# Reading a minibinder interface on a UPF0102 protein

The binder covers the edge of a β-sheet on its target, together with one face of that sheet, a neighbouring loop and parts of two helices. The target is UPF0102 protein C4562_06755 from an Actinomycetota bacterium, possibly just one domain of it. Every structure and outcome here is a computed prediction, with no assay behind it.

Target sequence: MINKELGKQGEAMACLLLKRQGFSILCRNYANRIGEIDVIAKKGNTLVFCEVKTRNNTNYGQPFEAVSSHKQKTINRLALMFLQRHPELLDYEIRFDVVSILFNGKKHNIFHIENAF

Starting minibinder, 93 residues: QREVVFRARFPNGGTFYFFANVDDSDDSFVRLLRRLLSLLARAADDPKRSRRVLDDFLEAVESEVTDEQREELEDAAEDFIEALAAFFAQRRR

A model of the two together, with the target as the first chain:
């Protein structure tokens, strides 16, 4: 219950962050039976596939878990499928980012890793 | 509230951004926080060194900050240390 709401809030915050950095959001929750990509965005000649992670410090500071090799492969496959449907983007430079939001009561902190995998 | 942004490019590749929301909007406080984060970034791979850097910094600025400001520096620093650990873990794969 709370984790689902936290994930939605975190995704919205990640989109706002990307927009502040000059990206246009192309797609949110791009999904099929293989898996999902949380956010797809572009800026200039760069196309970003972004994984969004949310955590709540009331769970005693659970360690950050890196995006697994399996998840990285799934995201790469989904990115290729997305590009097949958007041939106008084939010449873009592809980037895979991570945005993590840490909620701590009424505050939050965000970190953003460009080219995370 | 005020947003403090820290940006760095580390030798292991990739660019790291950290965005902290702090209650204190004073420019002198924000400058202290940015300096602390810079020192912590240089100690990123060593938890003992990171804690020592934080403790030494808090002691050095004790007469320049209120108890509330000190607590906010410590809270932001602890979140930053965790974010750096996550960055290195993600980059290491």
């Amino acid at each position: 219950m709370i984790n689902k709401e936290l994930g939605k809030q975190g995704e919205a915050m990640a989109c706002l962050l990307l927009k502040r950095q000059g990206f246009s959001i192309l797609c949110r929750n791009y999904a099929n039976r293989i898996g999902e990509i949380d956010v797809i965005a572009k800026k200039g000649n760069t196309l970003v596939f972004c994984e969004v992670k949310t955590r709540n410090n009331t769970n005693y500071g659970q360690p950050f878990e890196a995006v697994s090799s399996h998840k990285q492969k799934t995201i790469n496959r989904l990115a290729l499928m997305f590009l097949q449907r958007h041939p106008e983007l084939l010449d873009y430079e592809i980037r895979f980012d991570v945005v993590s939001i840490l909620f701590n009561g009424k505050k939050h902190n965000i970190f953003h890793i460009e080219n995370a995998f | 509230q005020r947003e403090v942004v820290f940006r760095a490019r580390f030798p292991n590749g990739g660019t790291f951004y950290f965005f902290a929301n702090v209650d204190d909007s004073d420019d002198s406080f924000v400058r202290l926080l940015r300096r602390l984060l810079s020192l912590l970034a240089r100690a990123a791979d060593d938890p003992k060194r990171s804690r020592r850097v934080l403790d030494d910094f808090l002691e050095a600025v004790e007469s320049e900050v209120t108890d509330e400001q000190r607590e906010e520096l410590e809270d932001a620093a602890e979140d930053f240390i965790e974010a750096l650990a996550a960055f290195f873990a993600q980059r290491r794969r």

The binder's second strand pairs with the target backbone at Ile110, His112 and Glu114, while its third helix lies across the sheet. Each candidate is built from, and compared with, the current lead, initially the starting design. Edited positions belong to the binder, and the residues they contact belong to the target.

## 1. E3I, F80A, A83V

Glu3, in the first strand, forms a salt bridge with Arg20. In the helix, Ala83 rests on Phe111, and Phe80 has no lasting target contact. The candidate ranks far worse, with no reliable pose. Losing the bridge or hollowing out the binder at position 80 could be responsible.

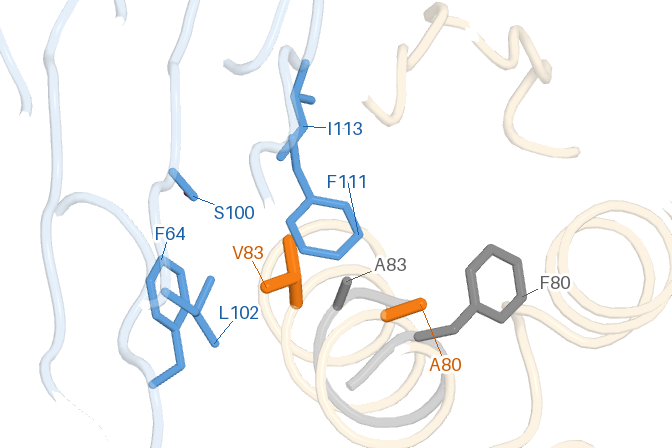
A83V and F80A near target Phe64, Leu102 and Phe111, with old side chains gray, new ones orange and target residues blue. Only one of the repeated predictions is pictured each time, with dashes for its possible hydrogen bonds; some don't hold up in repeat predictions, and the text doesn't count them.

## 2. F19E, D23E, Q90S

Phe19, in the pairing strand, lies against Leu17 and Ile110. Loop residue Asp23 bridges to Lys107, and helical Gln90 contacts Ala66, Val67, Ile113 and Ala116. The combination is predicted to be deleterious. Glu19 gains a bridge to Arg20 but leaves Leu17, while Glu23 and Ser90 only graze the target. One new charge pair apparently cannot cover these losses.

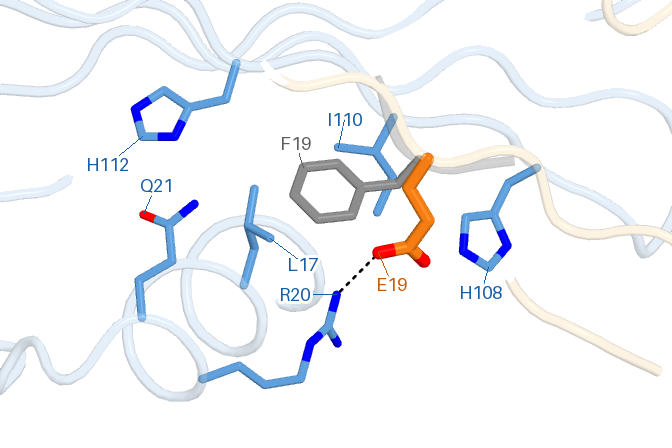
F19E beside target Leu17, Arg20 and Ile110.

## 3. G14A, F19E

Strand residue Gly14 brushes Glu114, and Phe19 covers Leu17 and Ile110. This candidate ranks worse. Ala14 makes only glancing contacts, and Glu19 again trades Leu17 for Arg20. A carboxylate is probably a poor cover for this hydrophobic patch.

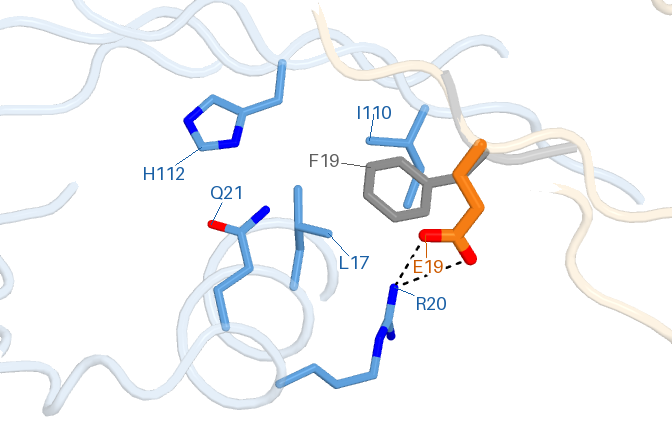
F19E with target Leu17, Arg20, Ile110 and His112.

## 4. T15K, F19E, A83V

Thr15 pairs with Glu114 through the backbone, Phe19 sits on Leu17 and Ile110, and Ala83 meets Phe111. The result ranks below the current lead. Lys15 preserves the pairing and Val83 adds Phe64, but Glu19 takes Arg20 while the binder's Glu3 loses it. Three setbacks now share F19E, which casts suspicion on it without isolating it.

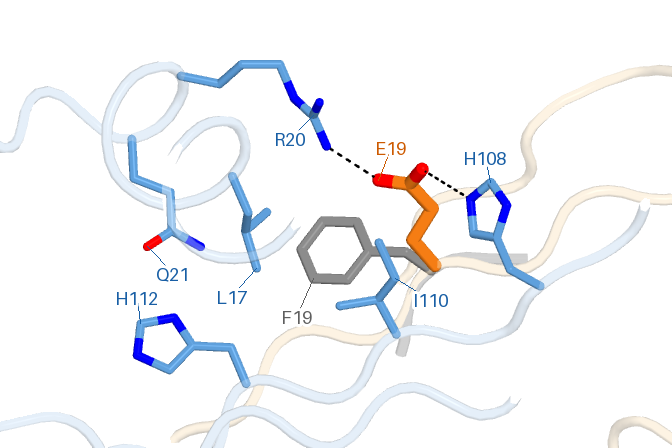
F19E among target Leu17, Arg20, His108 and Ile110.

## 5. E82Q, F87T

In the helix, Glu82 bridges to Arg55 and Phe87 leans on Ile113. These edits are predicted to be deleterious. Both new side chains make only faint contact, and the pose shifts, losing the Arg20 bridge and the pairing at Glu114. Threonine may be too small to seat the helix.

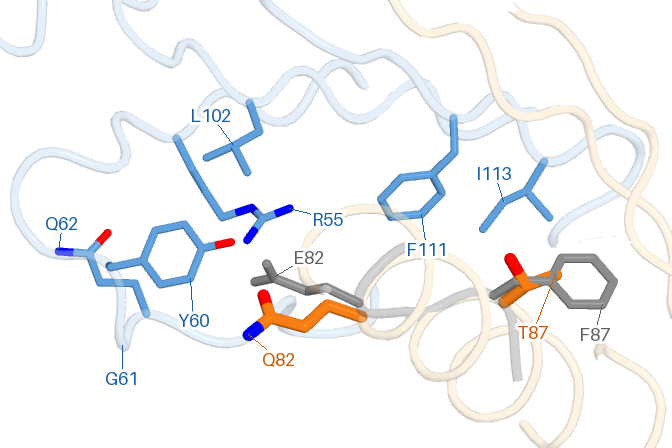
E82Q and F87T near target Arg55, Phe111 and Ile113.

## 6. A20K, E72M, A86S

The binder's Ala20, in the strand, skims Asn109. Its helical Glu72 bridges to Lys107, and Ala86 touches Phe111. The candidate ranks far worse and yields no trustworthy pose. Removing an acid while adding a lysine plausibly disfavors the region around Lys107.

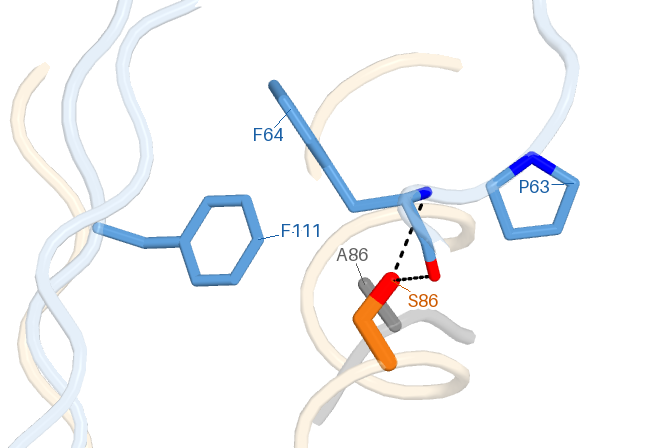
A86S near target Pro63, Phe64 and Phe111.

## 7. E3I, D23E, Q90S

Glu3 and Asp23 bridge to Arg20 and Lys107 respectively, while Gln90 hydrogen-bonds to the Val67 backbone. The set is predicted to be strongly deleterious, and its placement is uncertain. Candidate 2 tolerates the latter two edits better, which points tentatively to the loss of Glu3.

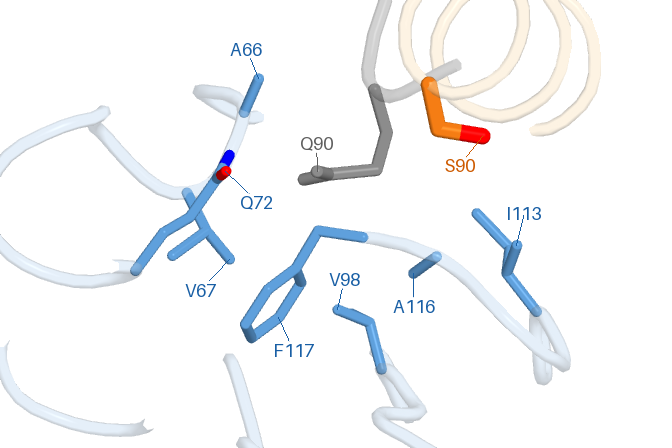
Q90S near target Ala66, Val67 and Ala116.

## 8. E3V, D23N, E82K

These three acids pair with Arg20, Lys107 and Arg55, in that order. The candidate ranks far worse. All three bridges vanish, leaving weak contacts at most. The likely cause is lost charge complementarity with the target's basic side chains.

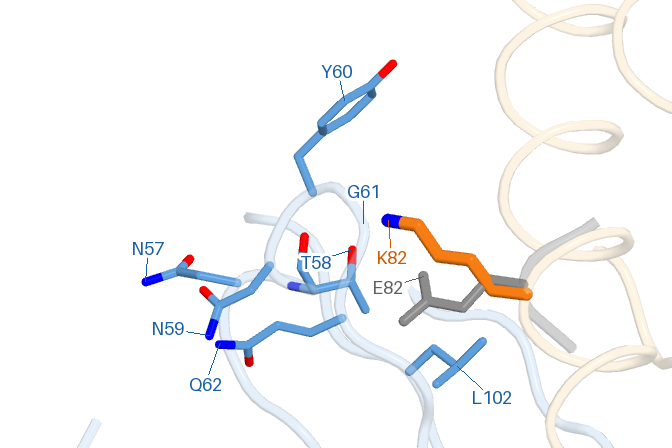
E82K near target Asn59, Tyr60 and Gly61.

## 9. E3K, F16M

Glu3 pairs with Arg20, and strand residue Phe16 lies on Phe111. The prediction is strongly deleterious, with no dependable pose. Lys3 could repel Arg20. Every candidate replacing Glu3 has fared very poorly, though always with other edits present.

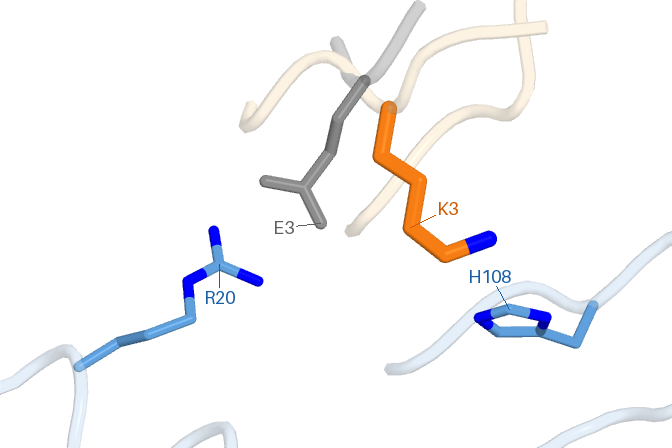
E3K near target Arg20 and His108, with the variant laid onto the earlier design's pose.

## 10. Y17A, F18K, Q90N

In the pairing strand, Tyr17 covers His112 and Glu114, and Phe18 meets Asn109. Gln90 lies against Ala66 and Val67. This candidate ranks far worse, and no convincing complex emerges. Removing two aromatics probably strips packing from the strand and may destabilize the binder itself.

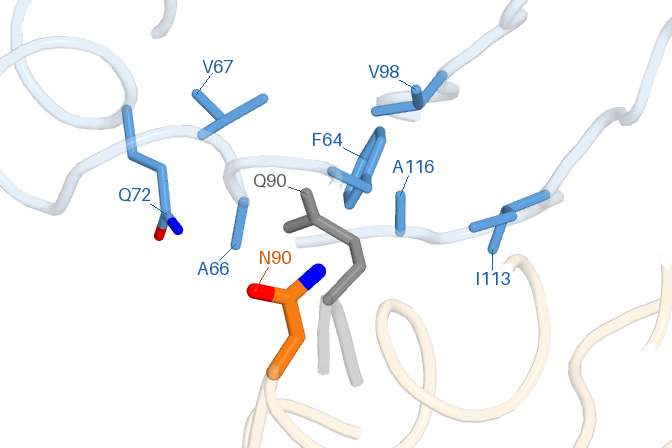
Q90N near target Ala66, Val67 and Ile113, with the variant laid onto the earlier design's pose.

## 11. F87W, R91N, R93Q

Phe87 contacts Ile113, Arg91 hydrogen-bonds to the Asn115 backbone, and terminal Arg93 grazes Gln72. The edits are predicted to be deleterious. Trp87 keeps Ile113, but neither Asn91 nor Gln93 holds a contact. Asparagine may be too short to replace arginine's hydrogen bond.

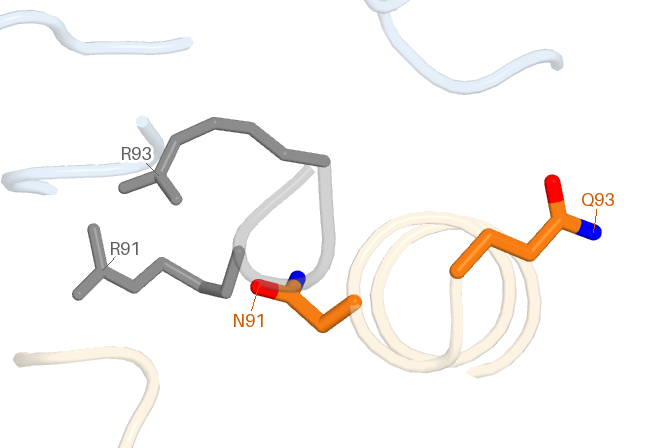
R93Q and R91N, with the old binder laid onto the new pose and no target residue close enough to draw.

## 12. G14A, T15K, A83V

Gly14 and Thr15 lie beside Glu114, and Ala83 touches Phe111. The candidate ranks better and becomes the current lead, carrying all three edits forward. Val83 reaches Phe64, Leu102 and Phe111, Lys15 keeps the backbone pairing, and the binder's Phe10, Phe16 and Phe18 gain contacts. Fuller hydrophobic packing is a plausible reason. Each edit has appeared in a losing combination, so context matters.

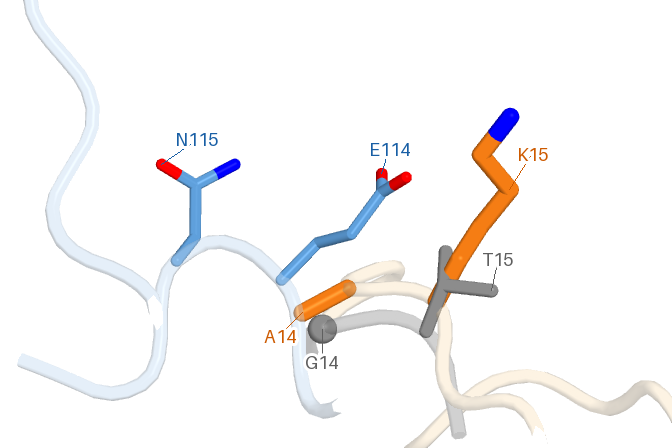
T15K and G14A beside target Glu114 and Asn115.

## 13. E72H, Q90R, R93N

Glu72 bridges to Lys107, Gln90 touches Ala66 and bonds to the Val67 backbone, and Arg93 brushes Ser69. The outcome ranks far below the current lead. Arg90 loses that hydrogen bond, Asn93 has no stable contact, and Lys107 loses its bridges to both position 72 and the binder's Asp23. Leaving this lysine unpaired is probably costly.

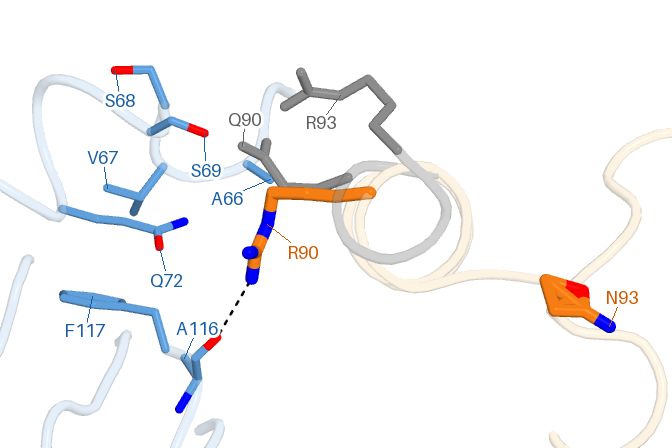
Q90R and R93N near target Ala66, Val67 and Ser69.

## 14. E82Q, F87H, R93Q

Glu82 engages Arg55 and Phe64, Phe87 covers Ile113 and Ala116, and Arg93 grazes Ser69. The combination is predicted to be beneficial, and all three edits enter the current lead. Gln82 gives up the salt bridge, but His87 retains both packing partners. Gln93 bonds to the Ser69 backbone, and the binder's Gln90 to that of Ala116. These bonds may outweigh the bridge, and histidine's ring may preserve support that threonine could not.

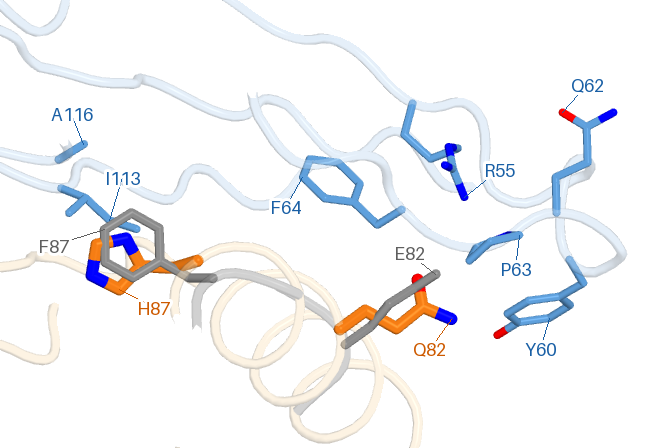
E82Q and F87H near target Arg55, Phe64, Ile113 and Ala116.

## 15. Q82W, V83M, H87Y

Gln82 skims Arg55 and Phe64, Val83 nestles among Phe64, Ser100, Leu102 and Phe111, and His87 meets Ile113 and Ala116. This candidate ranks worse. Trp82 finds Gly61 and Pro63, but Met83 loses Phe64, Tyr87 loses Ala116, and the bond to Ser69 disappears. The added bulk may unsettle the helix's fit.

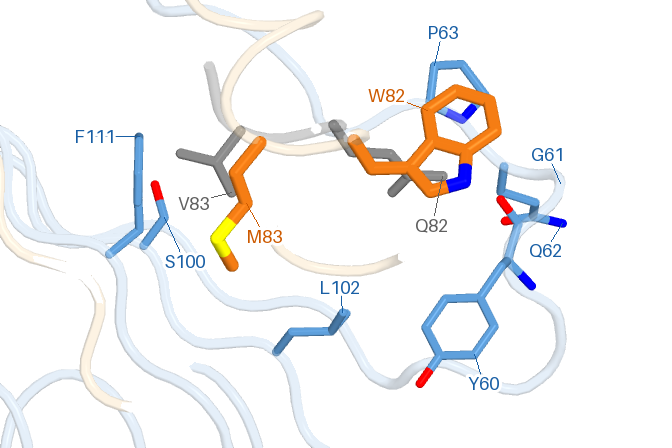
V83M and Q82W near target Gly61, Pro63, Leu102 and Phe111.

## 16. E72R, D75E

Glu72 pairs with Lys107, and Asp75, one helical turn along, lightly touches Asn104. The pair is predicted to be strongly deleterious. Glu75 gains a hydrogen bond to Asn104, but Arg72 puts positive charge beside Lys107, and the bridge from the binder's Asp23 also breaks. Repulsion and lost pairing likely dominate.

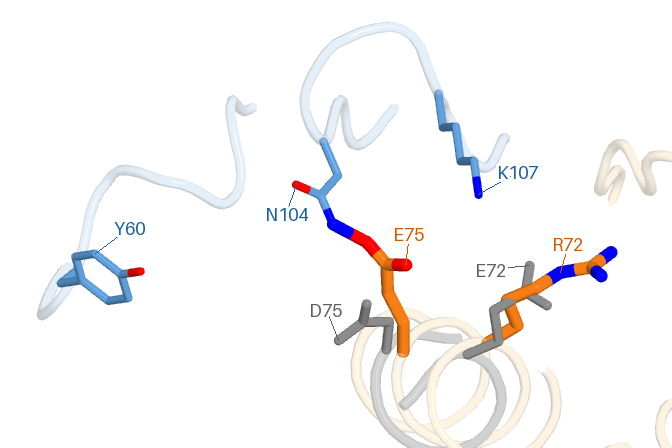
D75E and E72R near target Asn104 and Lys107.

## 17. F16L, Q90S

Phe16 lies on Phe111 and Ile113. Gln90 touches Ala66 and bonds to the backbones of Val67 and Ala116. The candidate ranks better, so both edits join the current lead. Leu16 keeps Phe111, while Ser90 keeps the Val67 bond and adds one from its own backbone to Gln72. The binder's Gly13 also bonds to Asn115. Smaller side chains may let this end settle, although Q90S accompanied losses in candidates 2 and 7 and cannot take the credit alone.

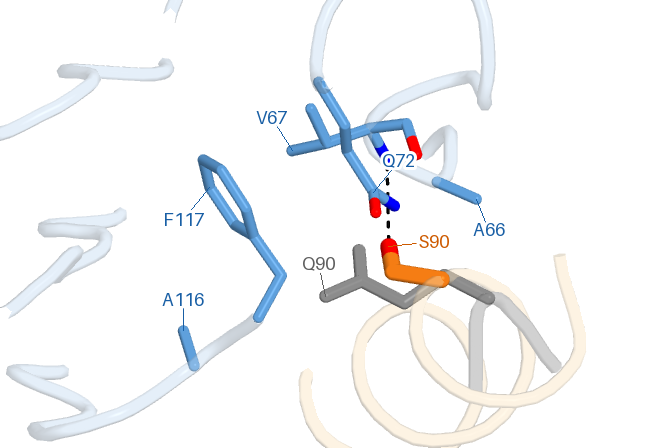
Q90S among target Ala66, Val67, Gln72 and Ala116.

## 18. K15E, D79E, Q93L

Lys15 pairs with the Glu114 backbone. Helical Asp79 touches Leu102 and Phe111 and bonds to Asn109, while Gln93 contacts Ser68 and bonds to Ser69. The candidate ranks far worse. Glu79 keeps its partners, but Glu15 places like charge beside Glu114, and Leu93 loses its hold. The binder's Val83 and His87 also shed contacts. Repulsion and a released helix end could both contribute.

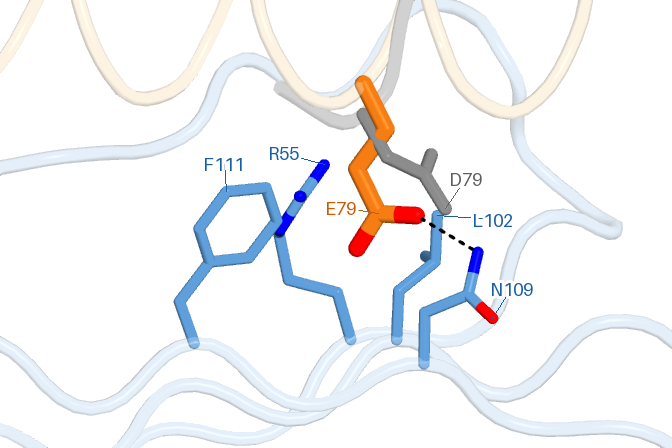
D79E near target Leu102, Asn109 and Phe111.

## What this target wants from a binder

The best design is candidate 17, which carries G14A, T15K, F16L, E82Q, A83V, F87H, Q90S and R93Q. It ranks far better than the start, with a confidently predicted interface.

Final sequence: QREVVFRARFPNGAKLYFFANVDDSDDSFVRLLRRLLSLLARAADDPKRSRRVLDDFLEAVESEVTDEQREELEDAAEDFIQVLAAHFASRRQ

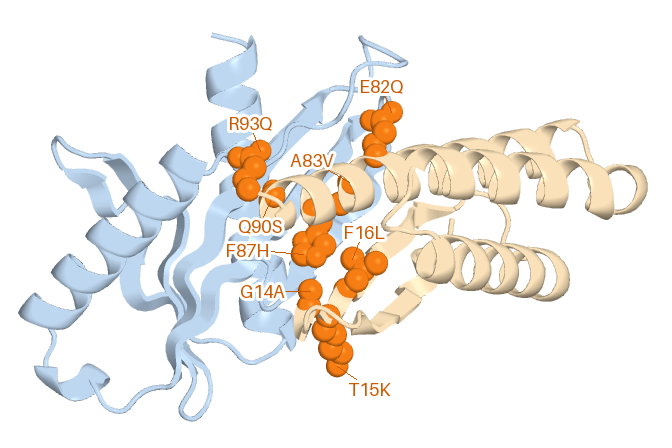
The final complex, with the target pale blue, the binder pale orange and side chains that differ from the start as orange spheres.

Because edits always come in groups, preferences at single positions remain inferences. The predictions favor a strand that pairs with the target through binder positions 15, 17 and 19, with aromatics at 17 to 19 and a hydrophobic side chain at 16. On the helix, they favor a compact valine at 83 against target Phe64, Leu102 and Phe111, and a modest ring at 87 over Ile113 and Ala116. Binder Ser90, Arg91 and Gln93 supply hydrogen bonds to the target backbone.

Around this core, the predictions favor acids at binder position 3, facing Arg20, and at 23 and 72, facing Lys107. The bridge to Arg55 appears dispensable. They disfavor like charges beside Arg20, Lys107 or Glu114, an acid in place of binder Phe19, and enlarging positions 82, 83 and 87 together.